Interviewer: How does a small helical binder grip a surface where greasy side chains lie among threonines and charged residues? The target is the very short patch repair endonuclease from Bifidobacterium.

Target sequence: MVSKKTSSRFQPGTRSYTMSRIRSTETSIERQVRSYLFSRGLRFRKNDKRYPGHPDVVLPKWRAMVFVNGCFWHMHEGCAKFSLPKSNVEFWTTKLTRNRLRDQEQRKKLKATEWRVFTVWECQLDAHHTEETLQKLYEAITADGDPNEGVKDEQIERQAARG

Starting binder, 78 residues: QDELSDAEFESQMDAFMKQMENLMKSGGASASAAAAYGDDDDEDDDAFSPDAMKVFYNQMKDQFKEMKKRRKAKKKAQ

Designer: It must cover nonpolar patches while leaving polar groups with partners or water. All structures and effects here are computed, with a modelled interface standing in for measurement. Each candidate faces the incumbent, the best design so far.

Interviewer: Is complex formation favoured by aspartate in place of Gln19 and serine in place of Ala33?

Designer: Disfavoured, in the prediction. Gln19, in the binder's first helix, lies against target Glu90 and Thr93 and hydrogen-bonds to Thr94; Ala33, in the second, has no stable partner. The candidate has no reliable pose. Aspartate might repel Glu90, but neither edit is isolated.

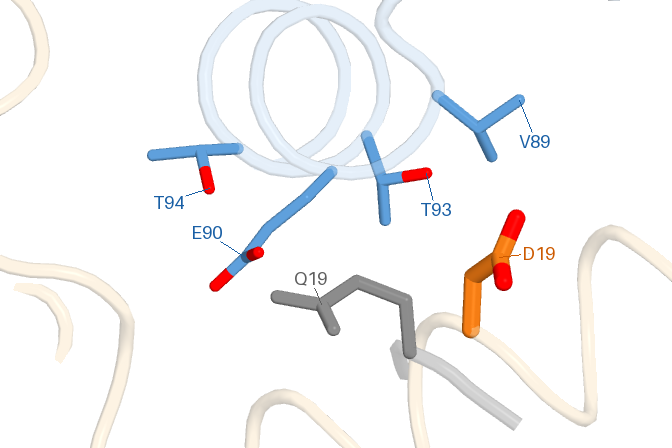
Aspartate in place of Gln19 near target Glu90, Thr93 and Thr94, with the old side chain gray, the new orange and target residues blue. Dashes in these pictures mark polar contacts in a single prediction; the description keeps to bonds found in a majority of the models.

Interviewer: Histidine in place of Tyr37 and asparagine in place of Asp41 would impair recognition. True?

Designer: Not true; predicted recognition holds about steady, and the incumbent stays. Tyr37 rests on target Phe91 and Lys95, and the loop residue Asp41 grazes Arg102. Neither replacement keeps a partner, and binder Gln63 leaves target Glu77, so these contacts seem dispensable here.

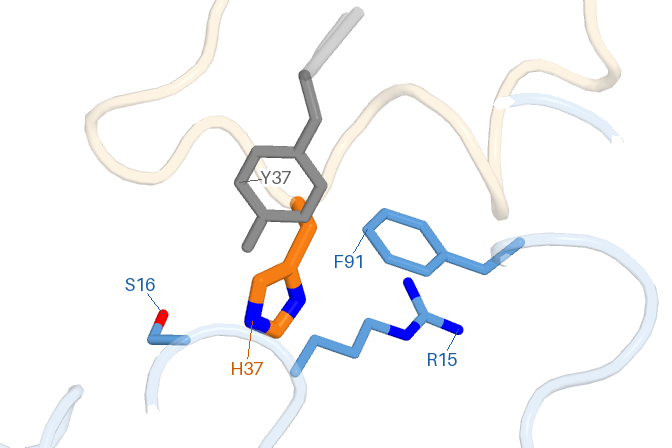
Histidine in place of Tyr37, with target Arg15, Ser16 and Phe91.

Interviewer: How does phenylalanine in place of Met60 affect the bound state?

Designer: It is predicted to be destabilised. Met60, in the third helix, leans on target Met75. The candidate's placement is uncertain; perhaps a rigid, wholly nonpolar ring fits these surroundings less well than flexible methionine.

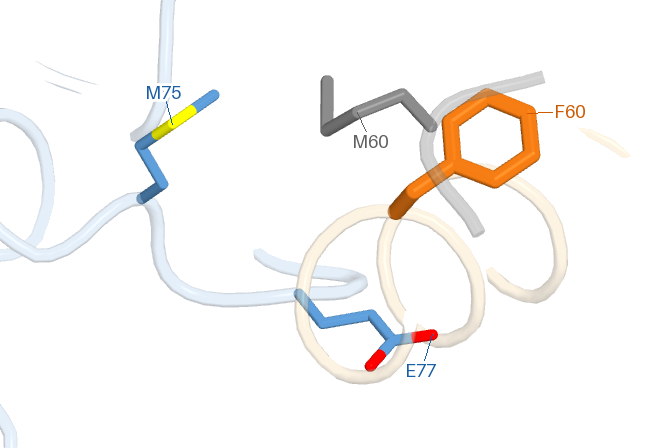
Phenylalanine in place of Met60, overlaid on the earlier pose, with target Met75 and Glu77.

Interviewer: Tighter or looser binding with lysine in place of Leu4 and glutamate in place of Ser30?

Designer: Looser, as modelled, with no dependable pose. Leu4, in the opening loop, lies against target Lys86, and Ser30, in the second helix, brushes Thr94. Either edit could bring like charges together, at target Lys86 or Glu90.

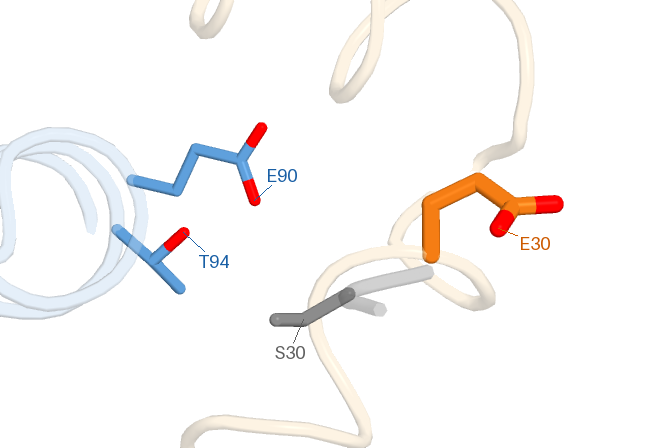
Glutamate in place of Ser30, with target Glu90 and Thr94.

Interviewer: Does lysine in place of Phe16 make a stronger or weaker candidate?

Designer: Weaker, the prediction suggests. From the first helix, Phe16 covers target Met75, Leu84 and Thr93. Lysine yields no convincing complex, plausibly because it puts a charge in a greasy patch.

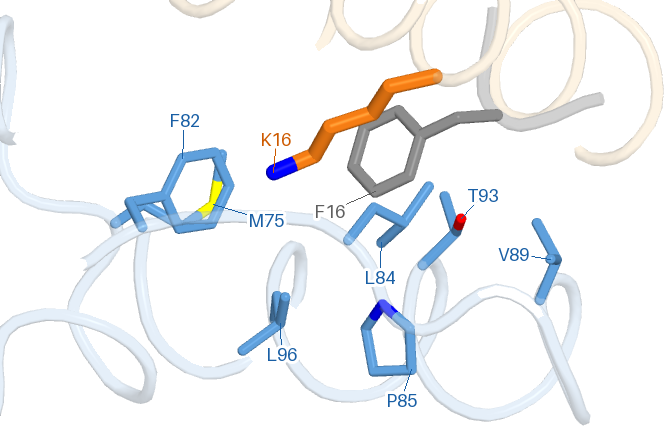
Lysine in place of Phe16, with target residues including Met75, Leu84 and Thr93.

Interviewer: Does lysine in place of Met13 give a better binder than the incumbent?

Designer: Yes, a better predicted binder, and it becomes the incumbent. Both side chains only skim target Leu84 from the first helix, so contacts don't explain the gain. Lysine may simply suit a position near water.

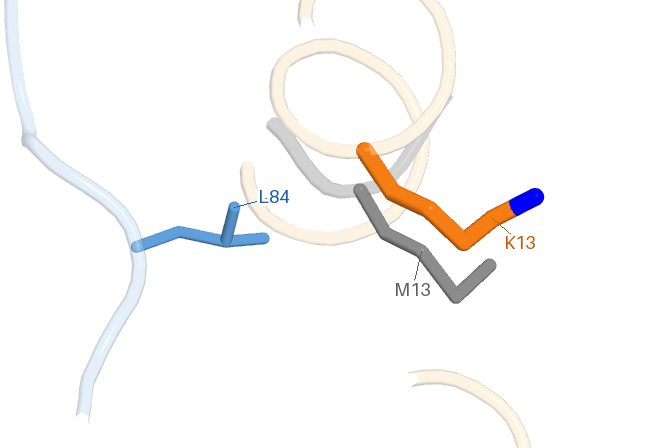
Lysine in place of Met13, with target Leu84.

Interviewer: Is complex formation favoured by methionine in place of Tyr37?

Designer: Disfavoured, by the computation. In this incumbent, Tyr37 touches target Arg15 and Phe91. Methionine keeps only Arg15, and binder Gln59 loses its hydrogen bond to target Gln104, which may contribute.

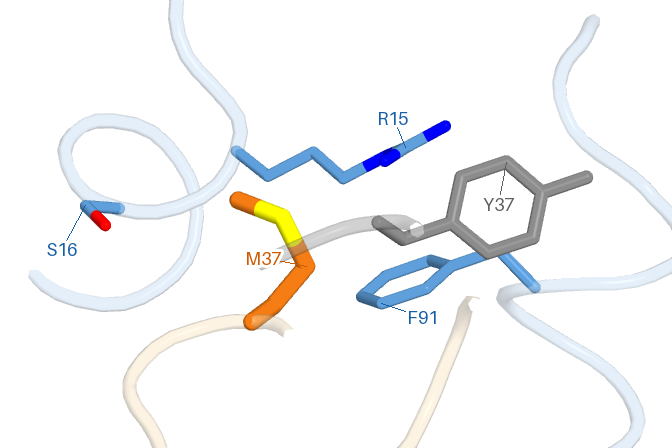
Methionine in place of Tyr37, with target Arg15, Ser16 and Phe91.

Interviewer: Serine in place of Asp46 would impair recognition. True?

Designer: Not true; modelled recognition is about level, so Asp46 stays. Neither residue holds on to the target from this loop, and the charge seems to matter little.

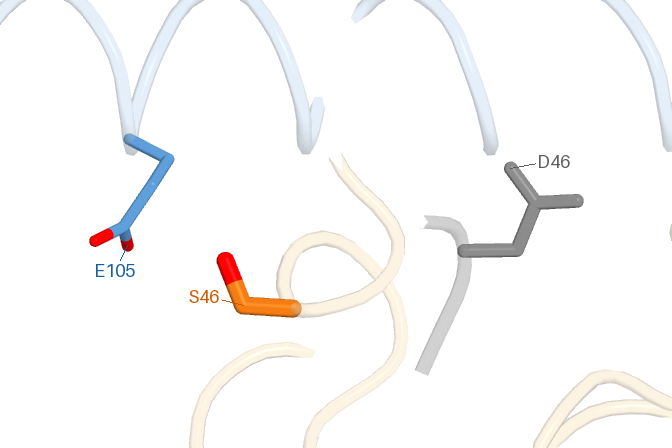
Serine in place of Asp46, with target Glu105.

Interviewer: What does glutamine in place of Gly28 do to the bound state?

Designer: It is greatly destabilised in the prediction, with no trustworthy pose. Gly28 only grazes target Arg98. Glycine allows backbone angles that other residues resist, and the loop between the first two helices may need that.

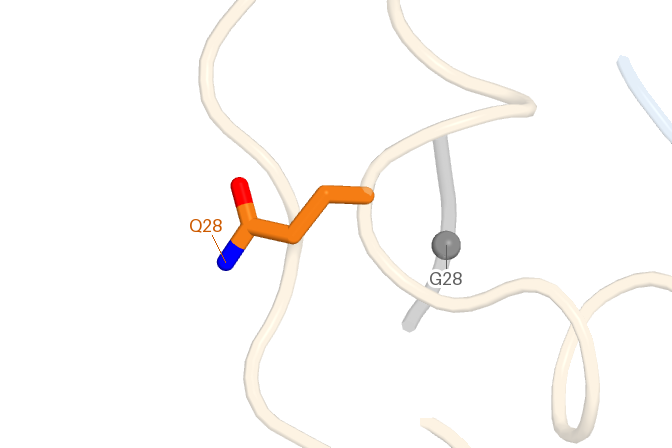
Glutamine in place of Gly28, overlaid on the earlier pose, with no target residue close enough to draw.

Interviewer: Tighter or looser with arginine in place of Tyr37?

Designer: Neither, really, as predicted, so tyrosine stays. Arginine gives up target Arg15 and Phe91 without finding a lasting partner. Losing Phe91 therefore cannot by itself explain methionine's result.

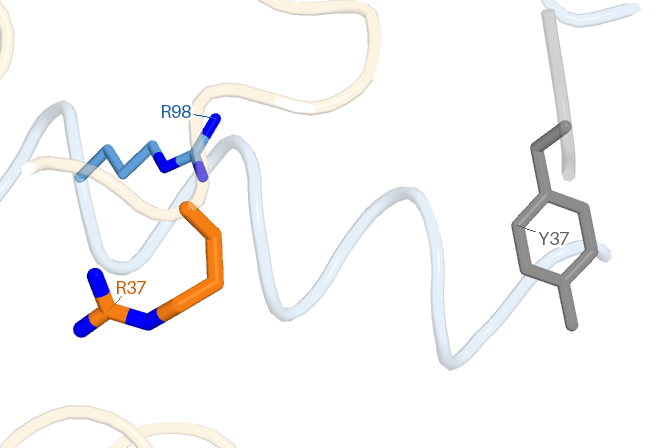
Arginine in place of Tyr37, with target Arg98.

Interviewer: Stronger or weaker with tyrosine in place of Lys13 and asparagine in place of Gln59?

Designer: Much weaker, the model suggests, and its placement is unclear. Lys13 skims target Leu84, while Gln59, in the third helix, hydrogen-bonds to Gln104. Asparagine may fall short of that partner, but tyrosine also undoes the earlier helpful edit.

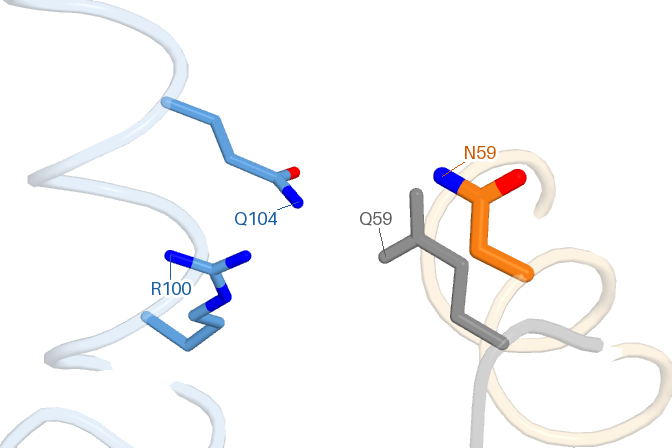
Asparagine in place of Gln59, with target Arg100 and Gln104.

Interviewer: Does phenylalanine in place of Tyr37 improve on the incumbent?

Designer: No, it is a far poorer predicted binder, without a credible pose. The ring that meets target Arg15 and Phe91 loses only its hydroxyl. Since arginine abandons both partners harmlessly, the contacts leave this unexplained.

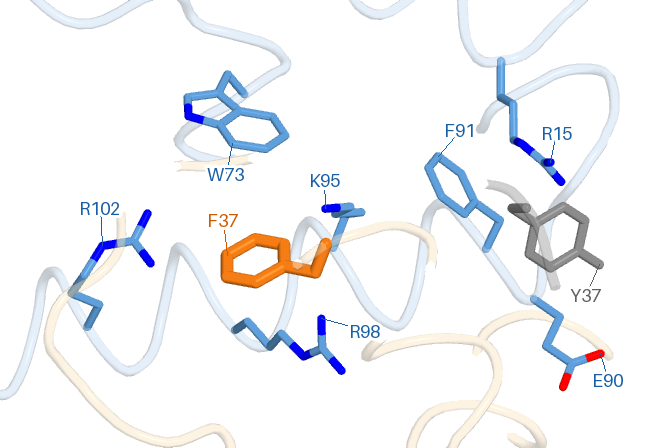
Phenylalanine in place of Tyr37, overlaid on the earlier pose, with target residues including Arg15, Phe91 and Lys95.

Interviewer: Is complex formation favoured by valine in place of Lys13 and aspartate in place of Tyr37?

Designer: Strongly disfavoured, as computed. Valine still skims target Leu84, while aspartate trades Arg15 and Phe91 for a faint touch on Ser16. Binder Gln12 loses its hydrogen bond to the backbone of target Lys86, and binder Ala15 leaves Val89. The first helix seems to loosen, through either edit or both.

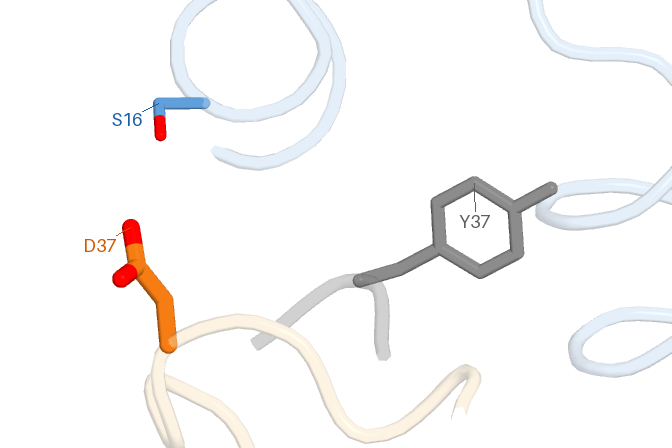
Aspartate in place of Tyr37, with target Ser16.

Interviewer: Histidine in place of Gln19 and valine in place of Phe56 would impair recognition. True?

Designer: Not true; predicted recognition improves, and both edits carry forward. Histidine keeps glutamine's partners and adds a hydrogen bond to the backbone of target Glu90. Valine, in the third helix, keeps target Arg100 and Leu101 but releases Met75 and Thr97.

Binder Phe16 now reaches target Leu96, Met60 reaches Arg100, and Gln63 bonds to the Met75 backbone, though binder Ala15 and Leu23 lose contacts. The smaller valine may let the helix settle, but the credit can't be divided.

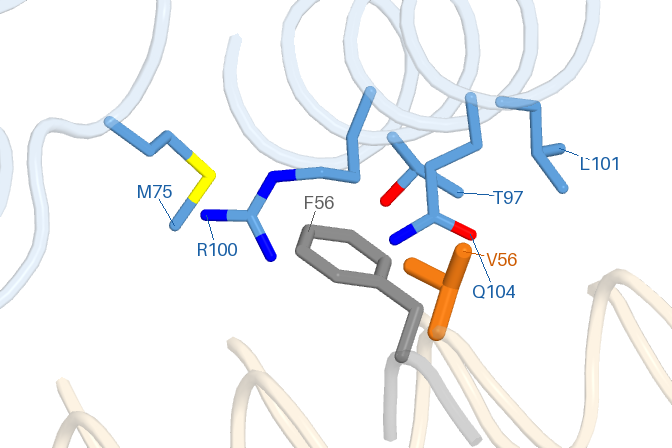
Valine in place of Phe56, with target Met75, Thr97, Arg100 and Leu101.

Interviewer: How does the bound state respond to asparagine in place of Gln12 and tyrosine in place of Met60?

Designer: It is predicted to be stabilised, and both are kept. Gln12 touches target Leu84 and bonds to the Lys86 backbone; asparagine bonds to the backbone of both Pro85 and Lys86 and swaps Leu84 for Val89. Tyrosine retains methionine's target partners, Met75 and Arg100, and hydrogen-bonds to both the side chain and backbone of Thr97.

Binder Ala15 and Phe16 gain target Val89, Phe16 loses Leu96, and binder Asp42 forms a salt bridge with target Arg102. Phenylalanine fared worse at position 60, so the hydroxyl, or room left by Val56, may matter, though tyrosine never appears alone.

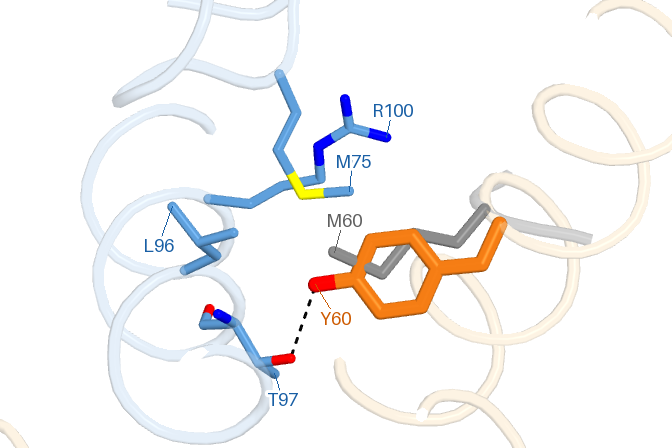
Tyrosine in place of Met60, with target Met75, Leu96, Thr97 and Arg100.

Interviewer: Which design is best overall?

Designer: That one, combining Asn12, Lys13, His19, Val56 and Tyr60. It is predicted to be far better than the start, with a confidently modelled interface.

Final binder: QDELSDAEFESNKDAFMKHMENLMKSGGASASAAAAYGDDDDEDDDAFSPDAMKVVYNQYKDQFKEMKKRRKAKKKAQ

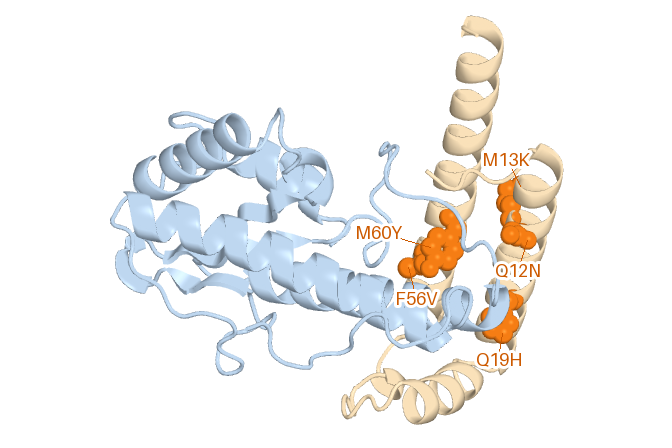
The final complex, with the target pale blue, the binder pale orange and changed side chains as orange spheres.

Interviewer: What does this target want from a binder?

Designer: The predictions favour a nonpolar centre, with binder Phe16 and Phe64 over target Met75 and Leu84, and Met53 and a compact Val56 against Leu101. Around it, they favour hydrogen bonds: binder Asn12 to the target's Pro85 and Lys86 backbone, His19 to Glu90 and Thr94, Tyr60 to Thr97, and Gln59 to Arg100 and Gln104.

Within the binder, they favour keeping Lys13 and Gly28, and avoiding lysine at 16 and methionine or phenylalanine at 37. More tentatively, since these edits come in pairs, they argue against an acid at 19 or 37 and a shorter side chain at 59.